A phenylalanine on a β-strand of the target lay at the heart of the binding site, alongside a second aromatic ring and several threonines, with loops bordering the patch. The target was a carboxypeptidase regulatory-like domain-containing protein from Planctomycetaceae, and the sequence used may represent a single domain.

Target sequence: MSPVEGIVQQNGQPVPAAFVFFRPEKGKSSAATTDANGRYILSSVSGEMQGAVLGSHQVTITLGISPEPVSDGKTVTNDGALKLSQYVLPEPVIVKSGGNNILLVIPSETSTSPSEPTPEK

Starting binder: FREMVRFVRGFLANLAFMNPGFTKRQARRARYLLRLLRRRDKRRFRRHSRRFIRELERNGIDTEDARAVFERALRVLSN

Helix 1 of this 79-residue minibinder crossed that phenylalanine, target F19, and its neighbor F21. Helix 2 reached the target loop around D79, and helix 4 met the one around V45. All structures and effects on binding described here were computed, and none was measured. Each candidate was compared with its parent, the best design at that point. Replacements always refer to the binder.

## Candidate 1: R38A, V69F

In the starting binder, R38 lay against target P69, and V69 against target V45. The pair R38A and V69F ranked lower than the parent. Alanine made no lasting contact, phenylalanine still met V45, and binder N14 lost its packing against target F19. Either the shortened side chain or a ring too bulky for its place may have been responsible.

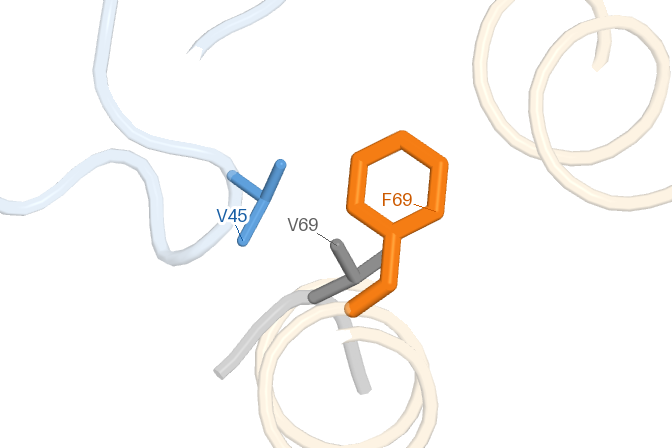
V69F beside target V45, with the old side chain in gray, the new one in orange and the target in blue. Each close-up shows one of several predicted models, with close polar atoms joined by dashes; the text goes by what most predictions agree on, which may be fewer bonds.

## Candidate 2: R6L, A68D

R6L replaced an arginine resting on target I65 and S66, and A68D an alanine touching target S46. The combination was predicted to be neutral and was not kept. Leucine preserved both contacts, aspartate also reached target V45, and binder R9 gained hydrogen bonds to the backbone of target G64 and I65. Position 6 therefore seemed to contribute more through packing than charge.

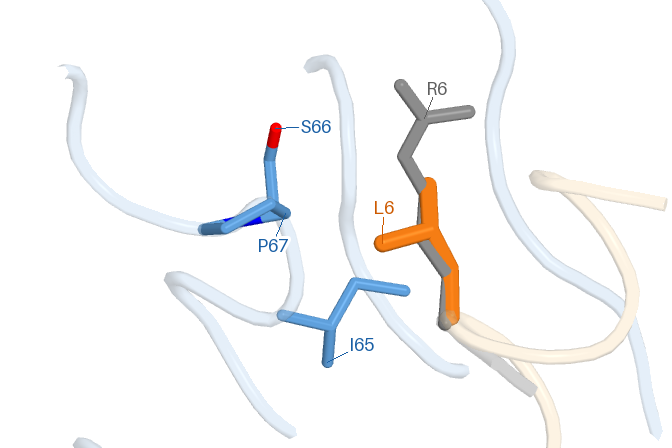
R6L with target I65, S66 and P67.

## Candidate 3: R9K, D65N

Binder R9 hydrogen-bonded to the backbone of target S66 and A81, while binder D65 bonded to target S29 and touched V45. With R9K and D65N the ranking was essentially unchanged, and the parent was retained. Lysine kept the S66 bond but not the one to A81, and asparagine reproduced both aspartate contacts. These similar side chains apparently preserved enough of the polar network.

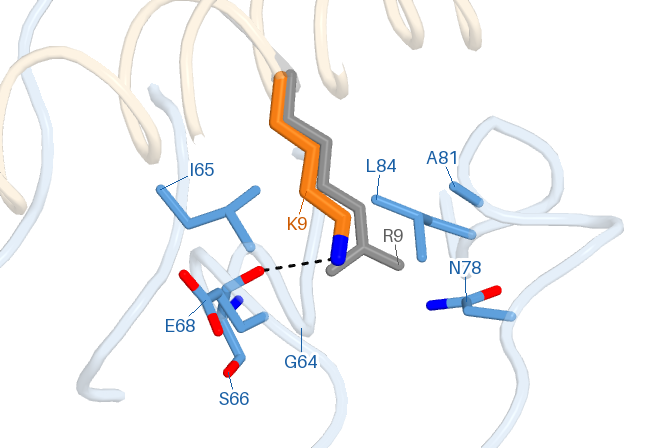
R9K among target G64, I65, S66, A81 and L84.

## Candidate 4: E3M, M18Q

On helix 1, E3M removed a hydrogen-bond partner of target T33, and M18Q replaced a methionine that only grazed target R23, Q58 and T60. This candidate ranked higher and became the parent. Methionine at position 3 scarcely reached T33, but the glutamine hydrogen-bonded to T60, and binder R9 added bonds to the backbone of target G64 and I65. An amide suits a threonine hydroxyl, and the new bonds plausibly outweighed the lost one.

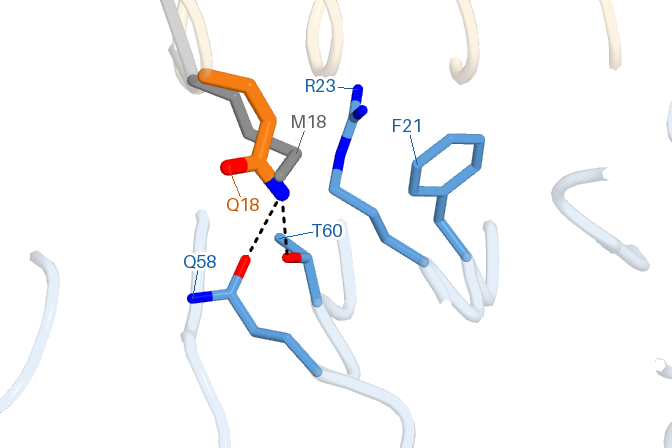
M18Q with target F21, R23, Q58 and T60.

## Candidate 5: R6N, R72E

R6N altered the residue contacting target I65 and S66. R72E reversed the charge of an arginine that bonded to the backbone of target V45 and lay along S46 and G47. Together they were predicted to be deleterious. Asparagine maintained the packing, though not the parent's hydrogen bond to S66, while glutamate disengaged. A carboxylate cannot donate a bond to a backbone carbonyl, and nearby target E48 may also have repelled it.

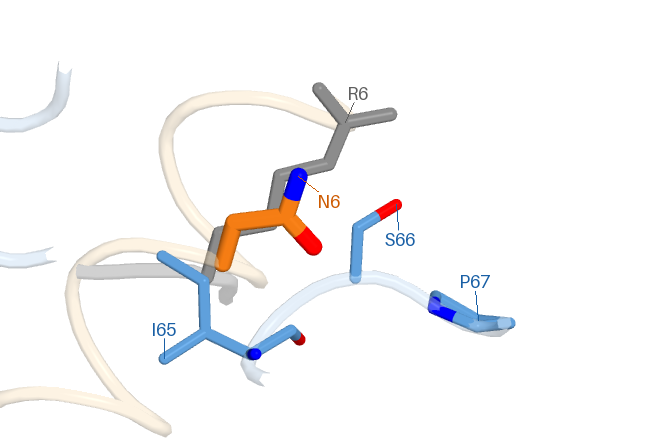
R6N next to target I65, S66 and P67.

## Candidate 6: R6I, F7W, D65F, R72S

F7W enlarged a ring seated on target F19, A31 and T33, while R6I, D65F and R72S replaced hydrogen-bond partners of target S66, S29 and V45, respectively. The candidate ranked far lower. It could not be placed reliably on the target, so its contacts were unknown. Added bulk combined with lost polar anchors was one possible cause.

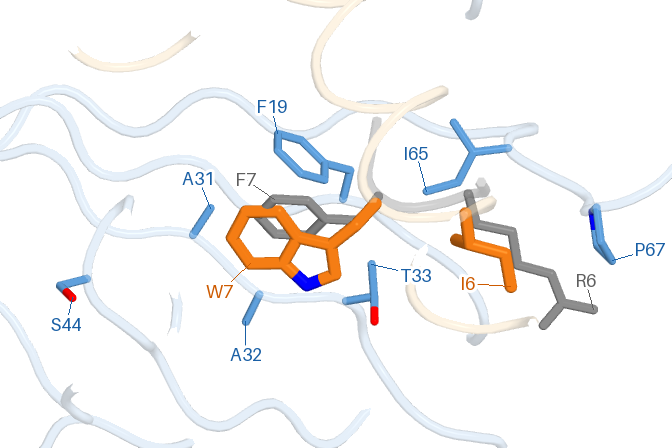
F7W and R6I with target F19, A31, T33, I65 and P67.

## Candidate 7: G10Y, A27V

Binder G10 sat just within reach of target F19, T62 and I65, and binder A27 brushed target L82. Introducing G10Y and A27V lowered the rank. Tyrosine packed against target F19 and L84 and bonded to the G64 backbone, while valine added nothing. However, binder V5 and R6 lost packing along the target's I65–E68 loop, suggesting that the ring made room for itself by displacing helix 1.

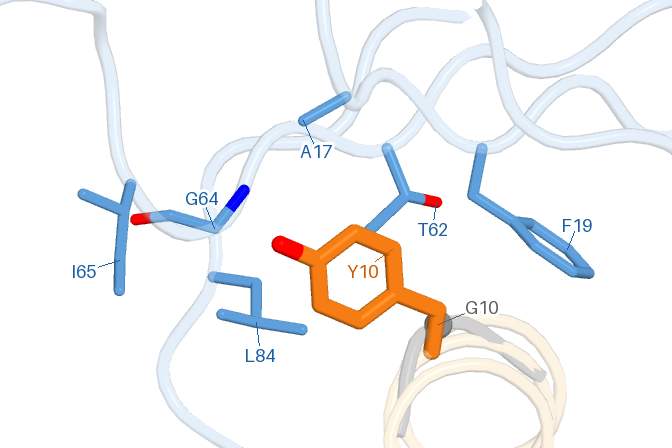
G10Y amid target F19, T62, G64, I65 and L84.

## Candidate 8: G10H, Y32F

The same glycine facing target F19 was replaced in G10H, and Y32F changed a tyrosine in marginal contact with target N78. The predicted effect was deleterious. Histidine met target F19 and L84, and the phenylalanine found no stable partner. Binder V5, R6 and F7 each lost a contact, again consistent with crowding beneath helix 1.

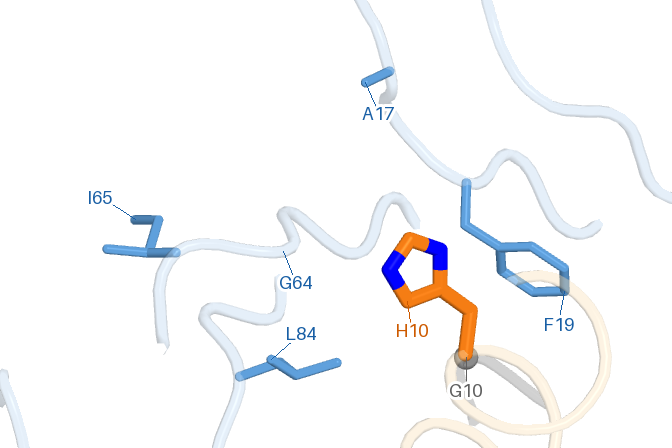
G10H with target F19, G64, I65 and L84.

## Candidate 9: L12F, Q26S, A27G, F70I

L12F and A27G changed residues that packed against and skimmed target L82, respectively, whereas Q26S and F70I lay outside the interface. The set was predicted to be beneficial, and all four were carried forward. Binder F12 kept the L82 contact, binder F22 joined it, and binder R31 regained packing against target A81, although binder N14 left target T60. A larger ring paired with a smaller residue may have fitted around L82 better, but no replacement was tested alone.

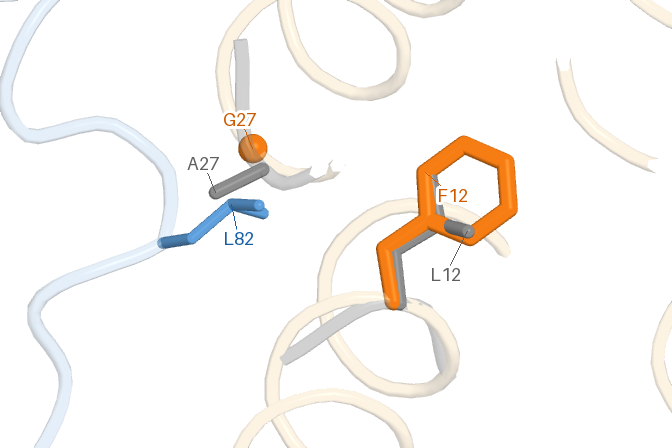
L12F and A27G around target L82.

## Candidate 10: G10A, F11L, F17L, R38F

Binder F11 rested on target F19 and F21, and binder F17 on target T60, Q86 and V88. F11L and F17L were combined with G10A, facing target F19, and R38F, at the fringe of target E68 and P69. The result ranked far below the parent. Binder L11 still touched both rings, A10 packed against target F19 and I65, and binder F38 engaged E68 and P69, but binder L17 retained only Q86. Reduced coverage of the strands and crowding at position 10 could both have contributed.

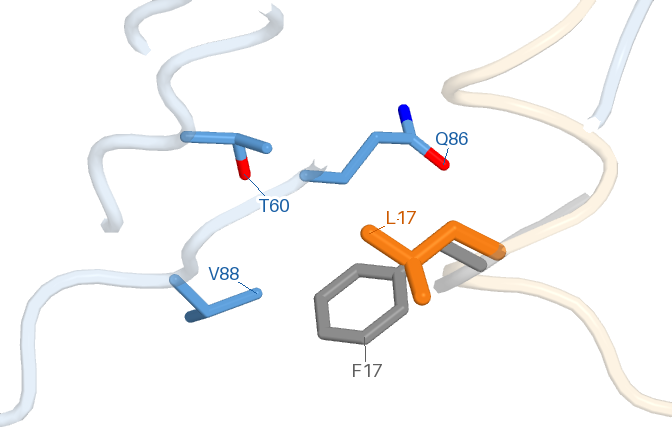
F17L over target T60, Q86 and V88.

## Candidate 11: M4F, L15F

M4F and L15F placed rings at two helix 1 positions that had no persistent contact with the target. The candidate ranked higher and served as the next parent. Neither ring engaged the target, but binder F7 gained target A32 and binder N14 recovered target T60, while binder F22 left target L82. The contacts offered no direct explanation, though altered packing within the binder may have adjusted the helix.

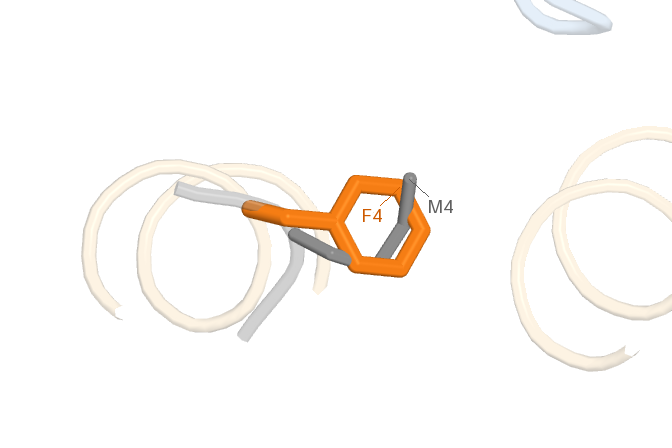
M4F, with no target residue near enough to be drawn.

## Candidate 12: F7Y, A68E

F7Y added a hydroxyl to the ring covering target F19 and A31–T33, and A68E lengthened the residue beside target S46. This pair was predicted to be deleterious. Tyrosine kept the ring's contacts, and glutamate even added packing against target V45 and a salt bridge to K28, so the contacts did not explain the result. Partial burial of the hydroxyl may have carried a cost.

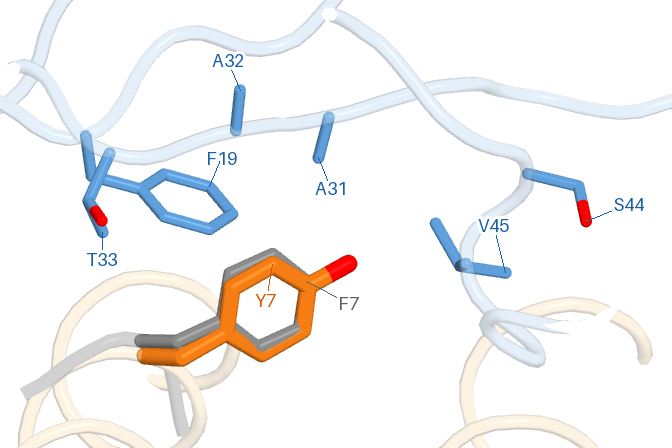
F7Y against target F19, A31, A32 and T33.

## Candidate 13: G27E, R58K, R75K, N79R

R75K replaced an arginine that bonded to the backbone of target S46 and formed a salt bridge with E48. It came with G27E, at the edge of target L82, and with R58K and N79R, away from the interface. The candidate ranked lower. Lysine kept the salt bridge but lost the backbone bond, glutamate pressed against L82, and binder R31 lost packing with target D79. Charge alone may have been insufficient at position 75, or position 27 may have needed to stay small.

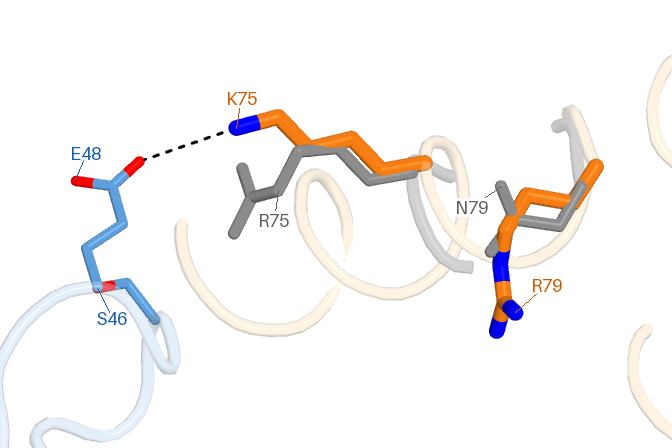
R75K and N79R with target S46 and E48.

## Candidate 14: G10W, D65L

G10W put the largest side chain where glycine had skimmed target F19, T62 and I65, and D65L removed the hydrogen-bond partner of target S29. The prediction was strongly deleterious. No dependable binding geometry emerged. Tryptophan probably did not fit beneath the helix, although the loss of polarity at binder position 65 could also have mattered.

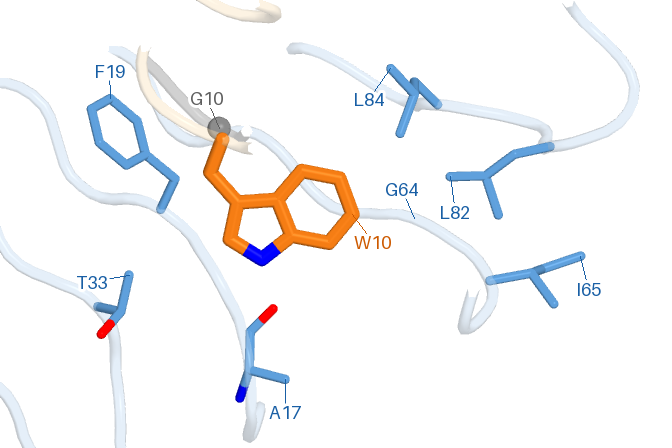
G10W with target F19, T33, G64, I65 and L84.

## Candidate 15: F7A, N14S

F7A and N14S shortened two residues that shared target F19, the first also covering A31–T33 and the second F21 and T60. This candidate ranked much lower than its parent. Alanine hardly reached the target, whereas serine still touched both rings and bonded to target T62. Binder R72 also lost its bond to the target V45 backbone. Removal of the ring seemed the likelier cause, but the two effects were not separated.

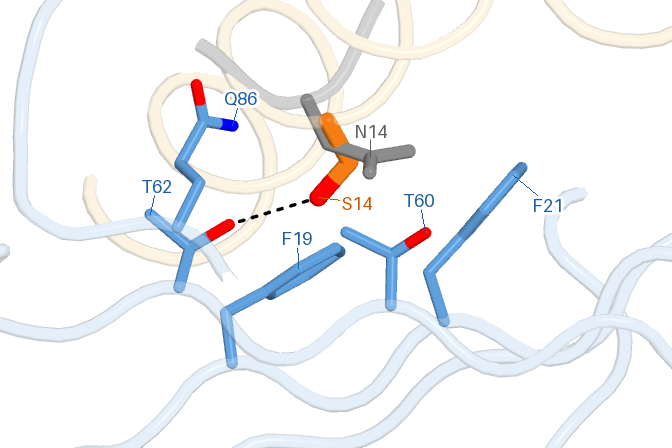
N14S among target F19, F21, T60, T62 and Q86.

## Candidate 16: M3L, F11M, F17D, R72H

F11M and F17D removed the rings lying on target F19 and F21 and on target T60, Q86 and V88. R72H changed the arginine along target V45–G47, and M3L a residue in glancing contact with target T33. The combination was predicted to be highly deleterious. Its placement was too uncertain for contacts to be assigned. Lost aromatic packing, a charge beside V88 and a shorter hydrogen-bond donor were all plausible causes.

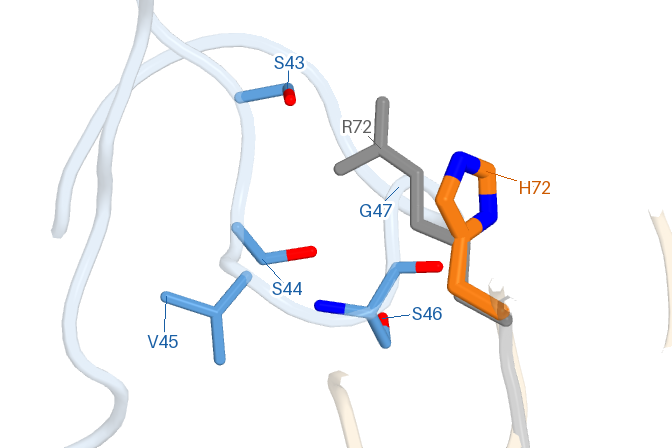
R72H, laid onto the parent's pose, with target S43, S44, V45, S46 and G47.

## The resulting design and the site's preferences

Candidate 11 was the best design overall and ranked far higher than the start. It carried E3M, M4F, L12F, L15F, M18Q, Q26S, A27G and F70I, and its interface was predicted with confidence.

Final binder: FRMFVRFVRGFFANFAFQNPGFTKRSGRRARYLLRLLRRRDKRRFRRHSRRFIRELERNGIDTEDARAVIERALRVLSN

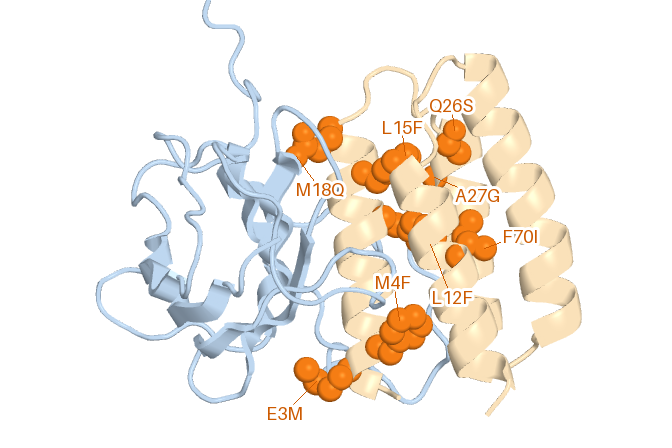
The final complex, with the target in pale blue, the binder in pale orange and side chains differing from the start as orange spheres.

The predictions favored a helix lying close against the target's strands, with phenylalanines at binder positions 7, 11 and 17, glycine at 10 and asparagine at 14. They also favored designs with an amide at binder position 18, which finally bonded to target R23 and T60, and with a ring at 12 and glycine at 27 near target L82. Around this core, binder R9, R31, R72 and R75 hydrogen-bonded to the backbone of target loops, and binder D65 to target S29. Leucine at binder position 6, lysine at 9, asparagine at 65 and aspartate at 68 appeared tolerated.

Because replacements always came in groups, these preferences remained inferences. The predictions argued against adding a side chain at binder position 10, removing or enlarging the central rings, making position 65 hydrophobic, or giving up the helix 4 arginines. Overall, they favored close aromatic packing around target F19 and F21, bordered by polar side chains able to reach the loop backbones.